# Mutational analysis of a minibinder against a phage Holliday junction resolvase

The target was a phage Holliday junction resolvase from Bacillales incertae sedis.

Target sequence: MKTFAGTIRFFVEGVPVPKARPRVVRRPNGSAYAYTPKRTREWEELIAWVARQKIEKPFEGPVRMELTFFLPRPKNGKSPFPVHRFDADNLGKSAIDALNGVAVVDDGQIVELIIRKRYGDPAGVKIEIEAL

Starting binder sequence: QSEDERDRRILEGMSKRILYRAFRSQVSFFRDNPKFRKALSDPEFQRENERLRKKRKSEISRSELIEALLKAARAMEKARRAQ

Co-folded model of the target and the binder:
Amino acid sequence: MKTFAGTIRFFVEGVPVPKARPRVVRRPNGSAYAYTPKRTREWEELIAWVARQKIEKPFEGPVRMELTFFLPRPKNGKSPFPVHRFDADNLGKSAIDALNGVAVVDDGQIVELIIRKRYGDPAGVKIEIEAL
Amino acid sequence: QSEDERDRRILEGMSKRILYRAFRSQVSFFRDNPKFRKALSDPEFQRENERLRKKRKSEISRSELIEALLKAARAMEKARRAQ
């Protein structure tokens, strides 16, 4: 159903990187994940490249955007959801910035936005954009 | 400039890590647009894709990744123009 008229769906493989300051991010179990502007920039470049190949021209009107981030499961992690990894809004911000000018003319066009965090293999982001 | 020239310039600015992830992502597009399904069925693209997918990242050169990505972009462009 969502695979026709005005809907684009694709996946970008890679460990998602939030829009953030260059800081060390620590999880409660003691593991650490450092990210910097370089890693954020590279992640955004990847999203933009993949989007440019899948999307013929930017959507010009209002859109619904769904972003599902698949994070790698920690070795002994048993929680069903990644509640201790990156904020969903910061993950969404980096992806939206990457899609701005590529999938949409301007991110103000996003009138409905759904962001999900999940564990998944491979890690990545599923991007769905539907013209309204 | 041609889209191929622009695409090459973009890819040549990417690290091998990002090129590899772009390569891994290029066939994730499922059923959104029938014309792109035809591009994914291109025999040369399929043969090259299968050859490289059997290799580990360390076994694929940077230039092989760039060429594979350009072939995929050309296949997508060809599919967009087909009637």
């Amino acid at each position: 159903m969502k695979t026709f008229a005005g809907t684009i769906r694709f996946f970008v493989e890679g460990v998602p990187v939030p829009k953030a300051r260059p800081r060390v991010v620590r999880r409660p179990n003691g593991s650490a994940y450092a990210y910097t502007p370089k890693r954020t920039r590279e992640w955004e470049e990847l999203i933009a490249w993949v989007a440019r190949q899948k999307i013929e021209k930017p959507f010009e009107g209002p859109v619904r955007m769904e972003l599902t981030f698949f994070l790698p499961r920690p070795k002994n992690g048993k929680s069903p959801f990644p509640v201790h990894r990156f904020d969903a809004d910061n993950l969404g911000k980096s992806a939206i910035d990457a899609l701005n000018g590529v999938a949409v003319v301007d991110d103000g066009q996003i009138v409905e936005l759904i962001i999900r965090k999940r564990y998944g293999d491979p890690a990545g982001v599923k991007i769905e954009i539907e013209a309204l | 400039q041609s889209e191929d020239e622009r695409d090459r310039r973009i890819l040549e600015g990417m690290s091998k890590r990002i090129l590899y992830r772009a390569f891994r992502s290029q066939v994730s597009f499922f059923r959104d647009n029938p014309k792109f399904r035809k591009a994914l069925s291109d025999p040369e693209f399929q043969r090259e894709n299968e050859r490289l997918r059997k290799k580990r990242k360390s076994e694929i050169s940077r230039s092989e990744l760039i060429e594979a990505l350009l072939k995929a972009a050309r296949a997508m462009e060809k599919a967009r123009r087909a009637q």

All structures and binding effects described here were computed, and none was measured.

1. The first design carried R6Y in helix 1 of the binder, where Arg6 made only marginal contact with target Arg52. The mutation was predicted to be severely damaging. No reliable binding mode emerged, and the slight original contact did not explain so large an effect. The starting design was retained.

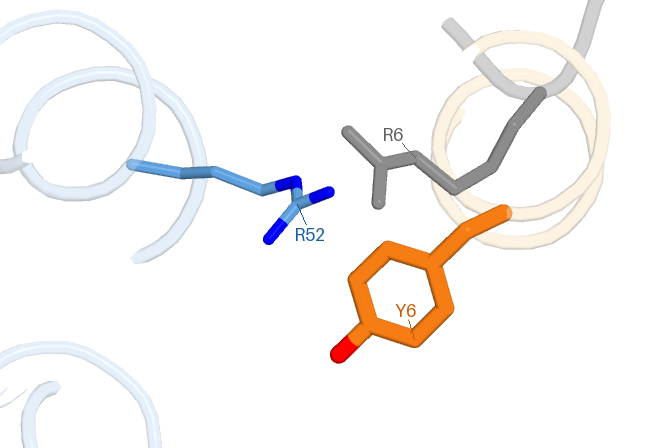
R6Y near target Arg52, with the old side chain in gray, the new one in orange and target residues in blue. Here and below, any dashes link polar atoms that lie close in one sampled model; the text counts only contacts that most of the models share.

2. S25N replaced a helix 2 serine that hydrogen-bonded to the backbone of Glu13, in a target strand. This was predicted to improve binding. Asn25 kept the hydrogen bond and also packed against target Glu13 and Val50, although binder Arg24 stopped packing on Glu13. The larger amide probably filled the space between strand and helix while still satisfying the backbone. S25N was carried forward.

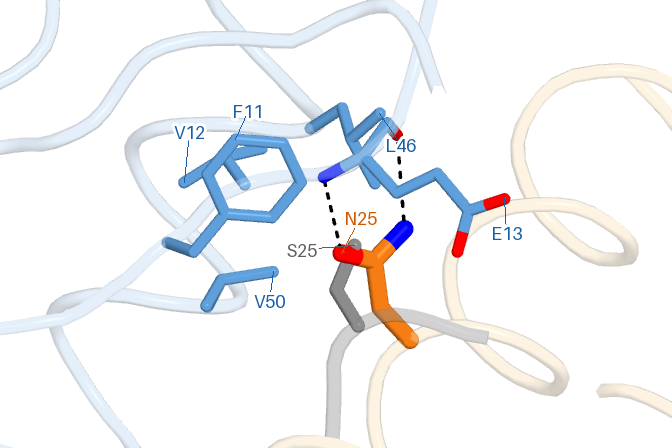
S25N with target Phe11, Val12, Glu13, Leu46 and Val50.

3. In helix 2, A22P changed an alanine that grazed target Leu46 and Trp49. The computed effect was highly unfavorable, and the binder could not be placed with confidence. Proline lacks a backbone amide hydrogen and may have distorted this interface helix. The mutation was discarded.

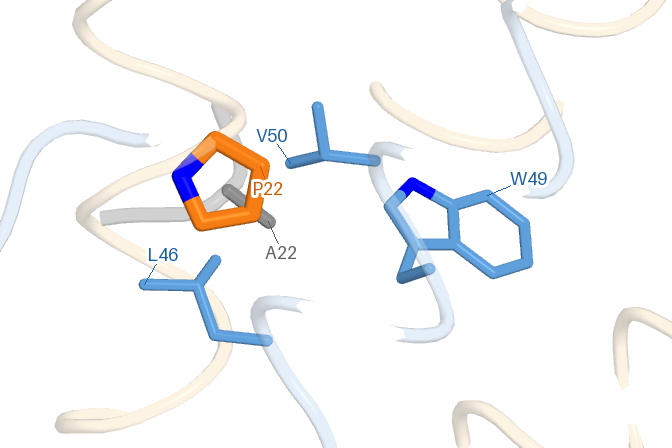
A22P, laid onto the earlier design's pose, with target Leu46, Trp49 and Val50.

4. S28N+L69Y altered Ser28 in helix 2 and Leu69 in helix 5, which lightly touched target Glu13 and Trp49, respectively. The pair was predicted to impair binding greatly and was dropped. With no dependable model of the complex, the effect could not be assigned to either mutation.

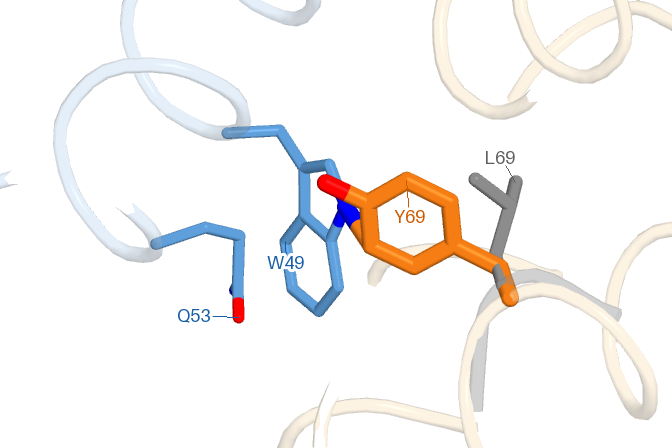
L69Y with target Trp49 and Gln53.

5. D7T+M14Q changed Asp7 in helix 1, which packed on target Trp49, and Met14 in the following loop, which lay against target Glu45 and Trp49. This design was computed to be unfavorable. The binder adopted a different pose, with Thr7 still on Trp49 and Gln14 against Leu46. A polar amide may have been a poor substitute for the nonpolar methionine, but the mutations were not separated. Neither was kept.

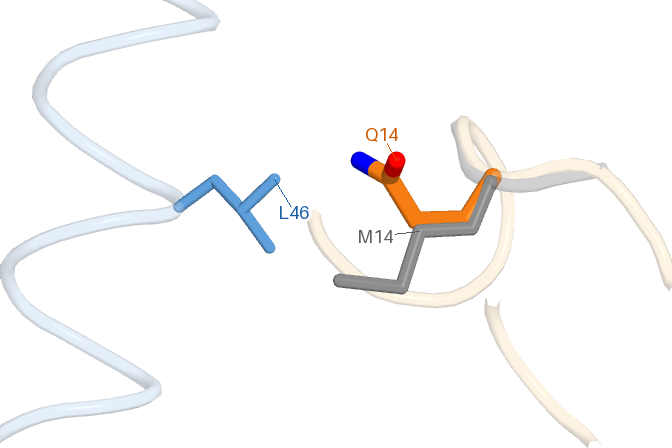
M14Q with target Leu46, the old binder laid onto the new pose.

6. D7N+I10M modified two helix 1 residues resting on target Trp49, of which Ile10 also reached Arg52. The combination was predicted to be tolerated, with no clear gain. Asn7 added a hydrogen bond to Arg52, Met10 extended its packing to Ala48, and binder Leu69 settled against Trp49. These extra contacts brought no evident benefit, and S25N alone remained the best design so far.

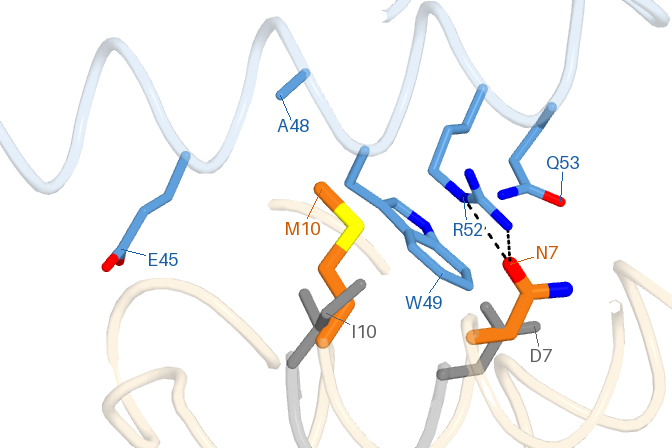
D7N+I10M with target Glu45, Ala48, Trp49, Arg52 and Gln53.

7. F36Y added a hydroxyl to a loop phenylalanine that just brushed target Lys54. Predicted binding was essentially unchanged. Tyr36 made no persistent contact with the target, suggesting that the position was peripheral, and Phe36 was retained.

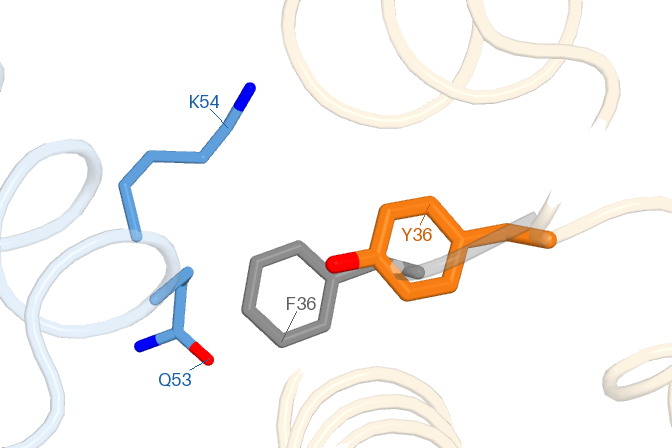
F36Y with target Gln53 and Lys54.

8. Leu11 in helix 1, which packed on target Trp49, was mutated in L11F. The substitution was predicted to be very damaging and was not adopted. No well-defined complex was obtained. The rigid phenyl ring may not have fitted the space that leucine occupied beside the indole.

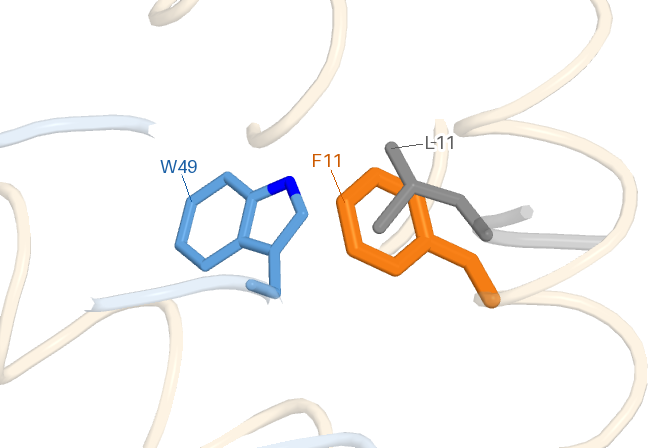
L11F with target Trp49.

9. M76E placed an acid in helix 5, where Met76 had rested against target Gln53. This was predicted to be advantageous. Glu76 formed a salt bridge with target Lys54, and binder Arg80 gained a contact with target Lys2. A negative charge probably suited the nearby lysine better than a neutral side chain did. M76E joined S25N in the best design so far.

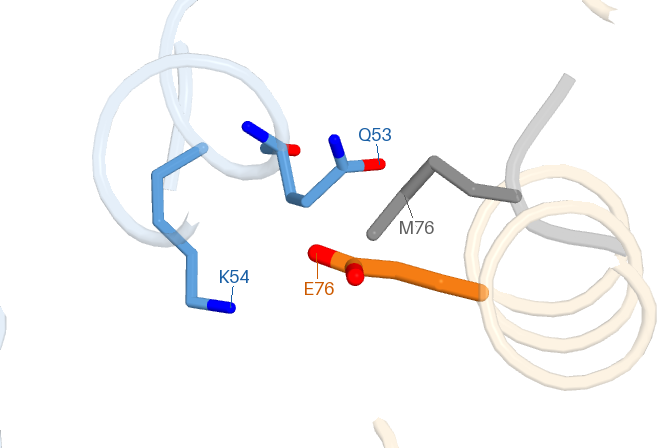
M76E with target Gln53 and Lys54.

10. D7N+I18V combined mutations at Asp7, which lay on target Trp49, and Ile18 in helix 2, which packed on target Glu42 and Leu46. The result was computed to be favorable, and both were carried forward. Asn7 and Val18 kept those partners, while binder Arg80 lost its contact with Lys2. The contacts offered no explanation for the gain. D7N had also appeared in the neutral design 6, which hinted at a role for the smaller valine, but neither mutation was tested alone.

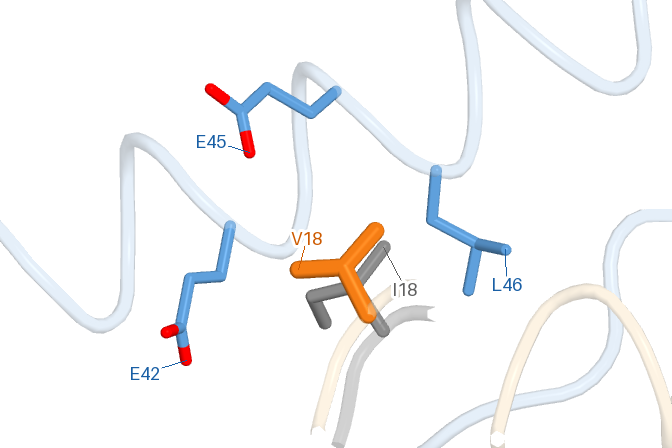
I18V with target Glu42, Glu45 and Leu46.

11. N7V+S15N replaced Asn7, on target Trp49, and the loop residue Ser15, which hydrogen-bonded to target Glu42. Together they were predicted to impair binding. Val7 still met Trp49, and Asn15 kept the hydrogen bond while adding packing on Glu42. Binder Arg80, however, lost a hydrogen bond to the backbone of target Gln53. Valine, like the threonine of design 5, is β-branched and may have suited helix 1 poorly, though both came with a second mutation. The pair was discarded.

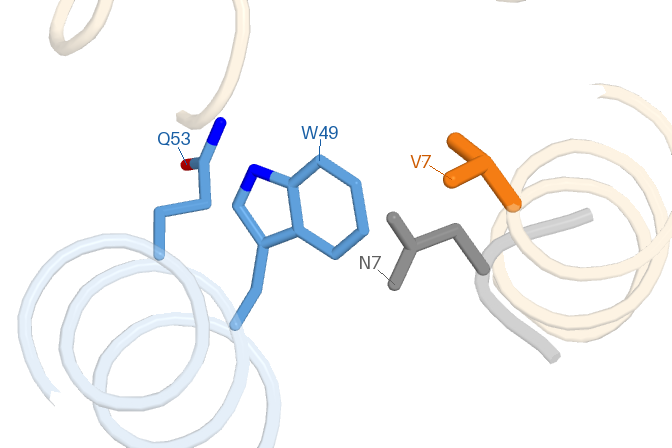
N7V with target Trp49 and Gln53.

12. L69W enlarged the helix 5 leucine at the edge of target Trp49. It was predicted to be tolerated but offered no advantage, so Leu69 stayed. Trp69 packed on target Trp49 and Gln53, whereas binder Ile10, Glu76 and Arg80 lost their respective contacts with Arg52, Lys54 and the Gln53 backbone. Gains and losses may have cancelled. Acceptance of a large ring here cast suspicion on S28N in design 4, without establishing it as the cause.

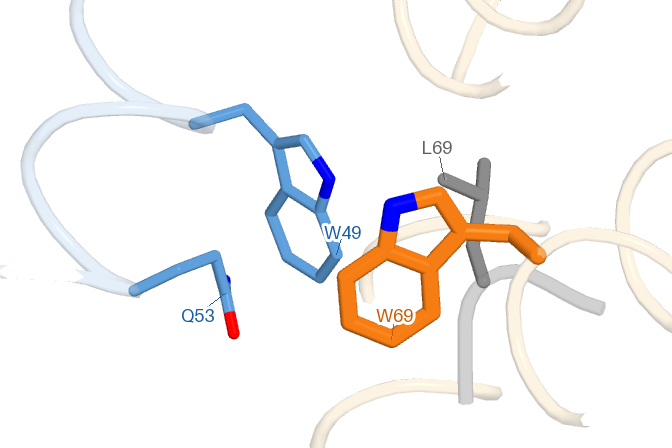
L69W with target Trp49 and Gln53.

13. A73E introduced glutamate at a helix 5 alanine that scarcely contacted target Gln53. A large impairment of binding was predicted. Glu73 packed on target Trp49 and Gln53 without forming a salt bridge, and binder Arg80 lost its backbone hydrogen bond. Unlike Glu76, this carboxylate had no positive partner and may have been costly to shield from water. Ala73 was retained.

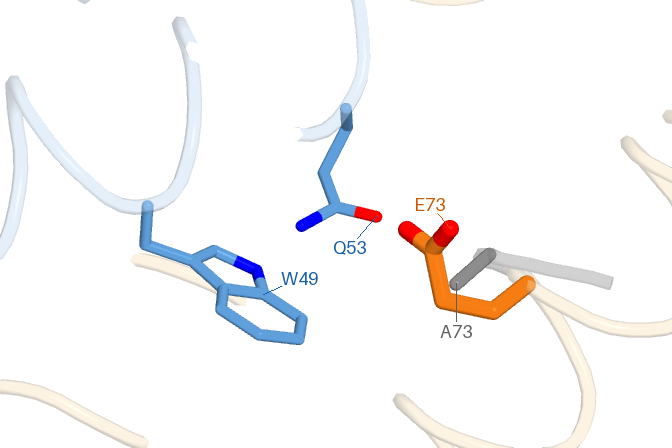
A73E with target Trp49 and Gln53.

14. F29L removed the helix 2 aromatic ring that lay against target Lys54. The design was computed to be strongly unfavorable and was set aside. Leu29 packed on Gln53 and Lys54 and made a backbone hydrogen bond to the latter, but the hydrogen bond from binder Ser28 to target Glu13 and the Glu76–Lys54 salt bridge both disappeared. The ring may have supported the lysine side chain and kept the surrounding contacts aligned.

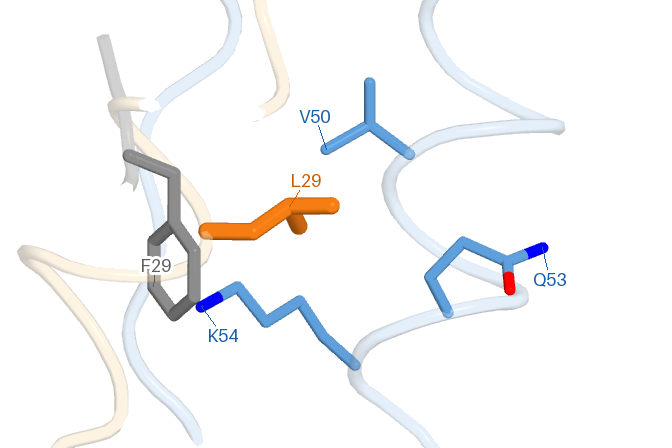
F29L with target Val50, Gln53 and Lys54.

15. M14L+R21A changed loop Met14, then packed on target Trp49, and helix 2 Arg21, which contacted target Leu46. The pair was predicted to be advantageous and became part of the best design so far. Leu14 packed on target Glu45, and Ala21 stayed against Leu46. Leucine kept position 14 nonpolar, while alanine removed a long, charged side chain from beside a hydrophobic residue. Either could have accounted for the gain.

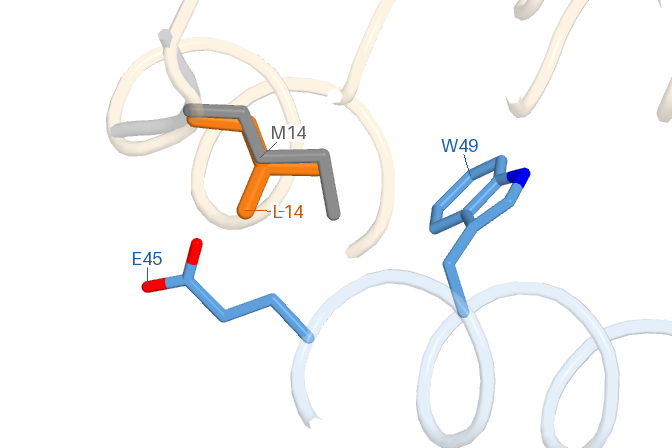
M14L with target Glu45 and Trp49.

16. R80Q replaced the helix 5 arginine that hydrogen-bonded to the backbone of target Gln53. Its computed effect was negligible, and Arg80 was kept. Gln80 had no stable target contact, so the hydrogen bond appeared dispensable. Its loss was therefore unlikely to explain designs 11 and 13.

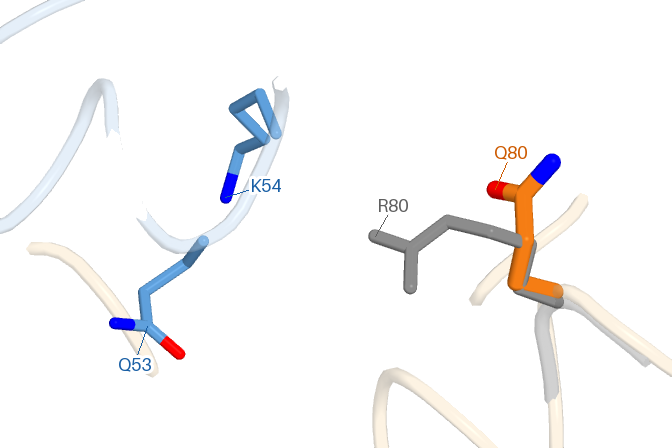
R80Q with target Gln53 and Lys54.

17. V18R substituted the helix 2 valine seated against target Glu42, Glu45 and Leu46. This was predicted to be highly damaging, and no credible pose was found. Despite the neighboring acids, the site apparently required a compact nonpolar residue such as isoleucine or valine and could not accommodate arginine. Val18 remained.

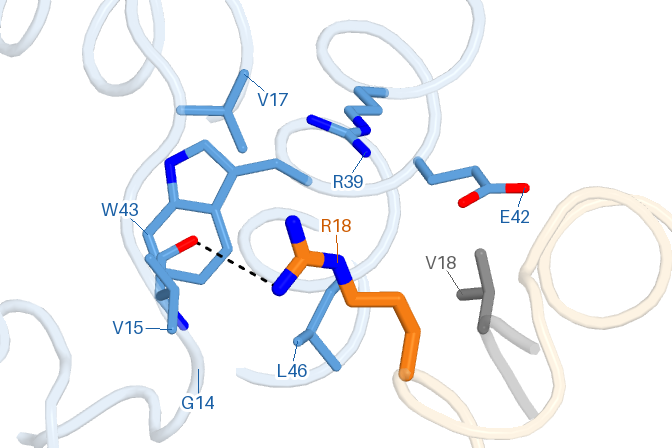
V18R with target residues including Arg39, Glu42, Trp43 and Leu46.

18. L69I exchanged the helix 5 leucine bordering target Trp49 for its isomer. The mutation was predicted to be tolerated, without improvement, and was not carried forward. Ile69 packed on Trp49, and binder Arg80 again lost its hydrogen bond. As with L69W, closer contact from this position seemed to add little.

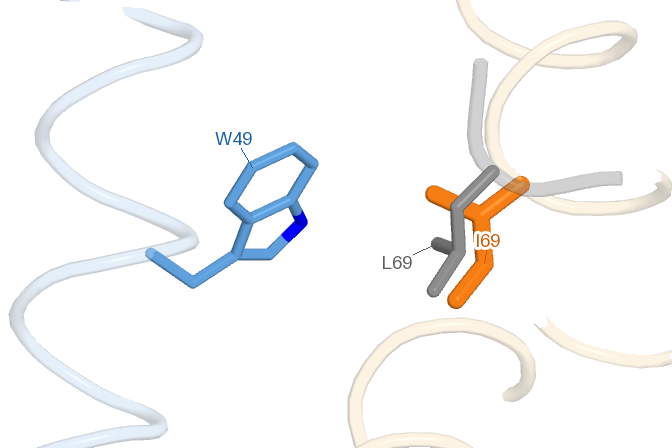
L69I with target Trp49.

Design 15 was the best overall. It carried D7N+M14L+I18V+R21A+S25N+M76E, had a confidently modelled interface and was predicted to bind far better than the starting design.

Final binder sequence: QSEDERNRRILEGLSKRVLYAAFRNQVSFFRDNPKFRKALSDPEFQRENERLRKKRKSEISRSELIEALLKAARAEEKARRAQ

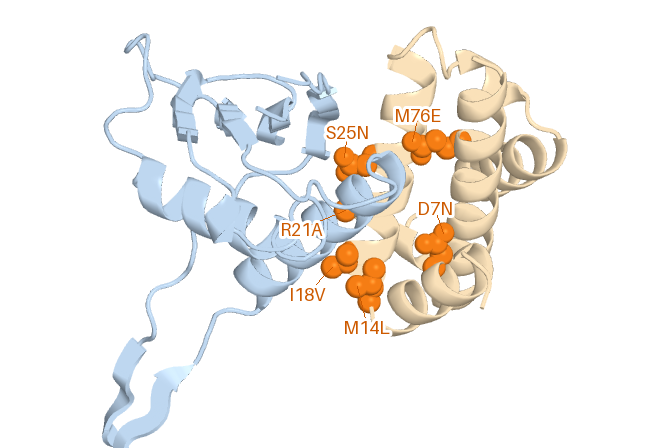
The final complex, with the target in pale blue, the binder in pale orange and side chains that differ from the start as orange spheres.

Taken together, the predictions favored a binder that covered the target helix from Glu42 to Lys54 with modestly sized side chains. Target Trp49 was covered by binder Asn7, Ile10 and Leu11, while Leu14, Val18 and Ala21 lay against target Glu45 and Leu46. Compact nonpolar residues were preferred at 14, 18 and 21, although those gains came from paired mutations.

Polar groups were favored where they had a defined partner. Binder Asn25 bonded to the target Glu13 backbone and packed on Val50, and Ser28 also hydrogen-bonded to Glu13. Target Lys54 was best served by an aromatic ring at 29 and an acid at 76. Binder Ser15 and Arg17 engaged target Glu42 through a hydrogen bond and a salt bridge, but their individual contributions were not tested.

The predictions argued against tyrosine at binder position 6, phenylalanine at 11, arginine at 18, proline at 22, leucine at 29 and glutamate at 73, as well as the pairs D7T+M14Q, N7V+S15N and S28N+L69Y. Positions 36, 69 and 80 accepted the single mutations tried. Light contact did not guarantee that a position could be changed freely, and additional contacts did not reliably improve predicted binding.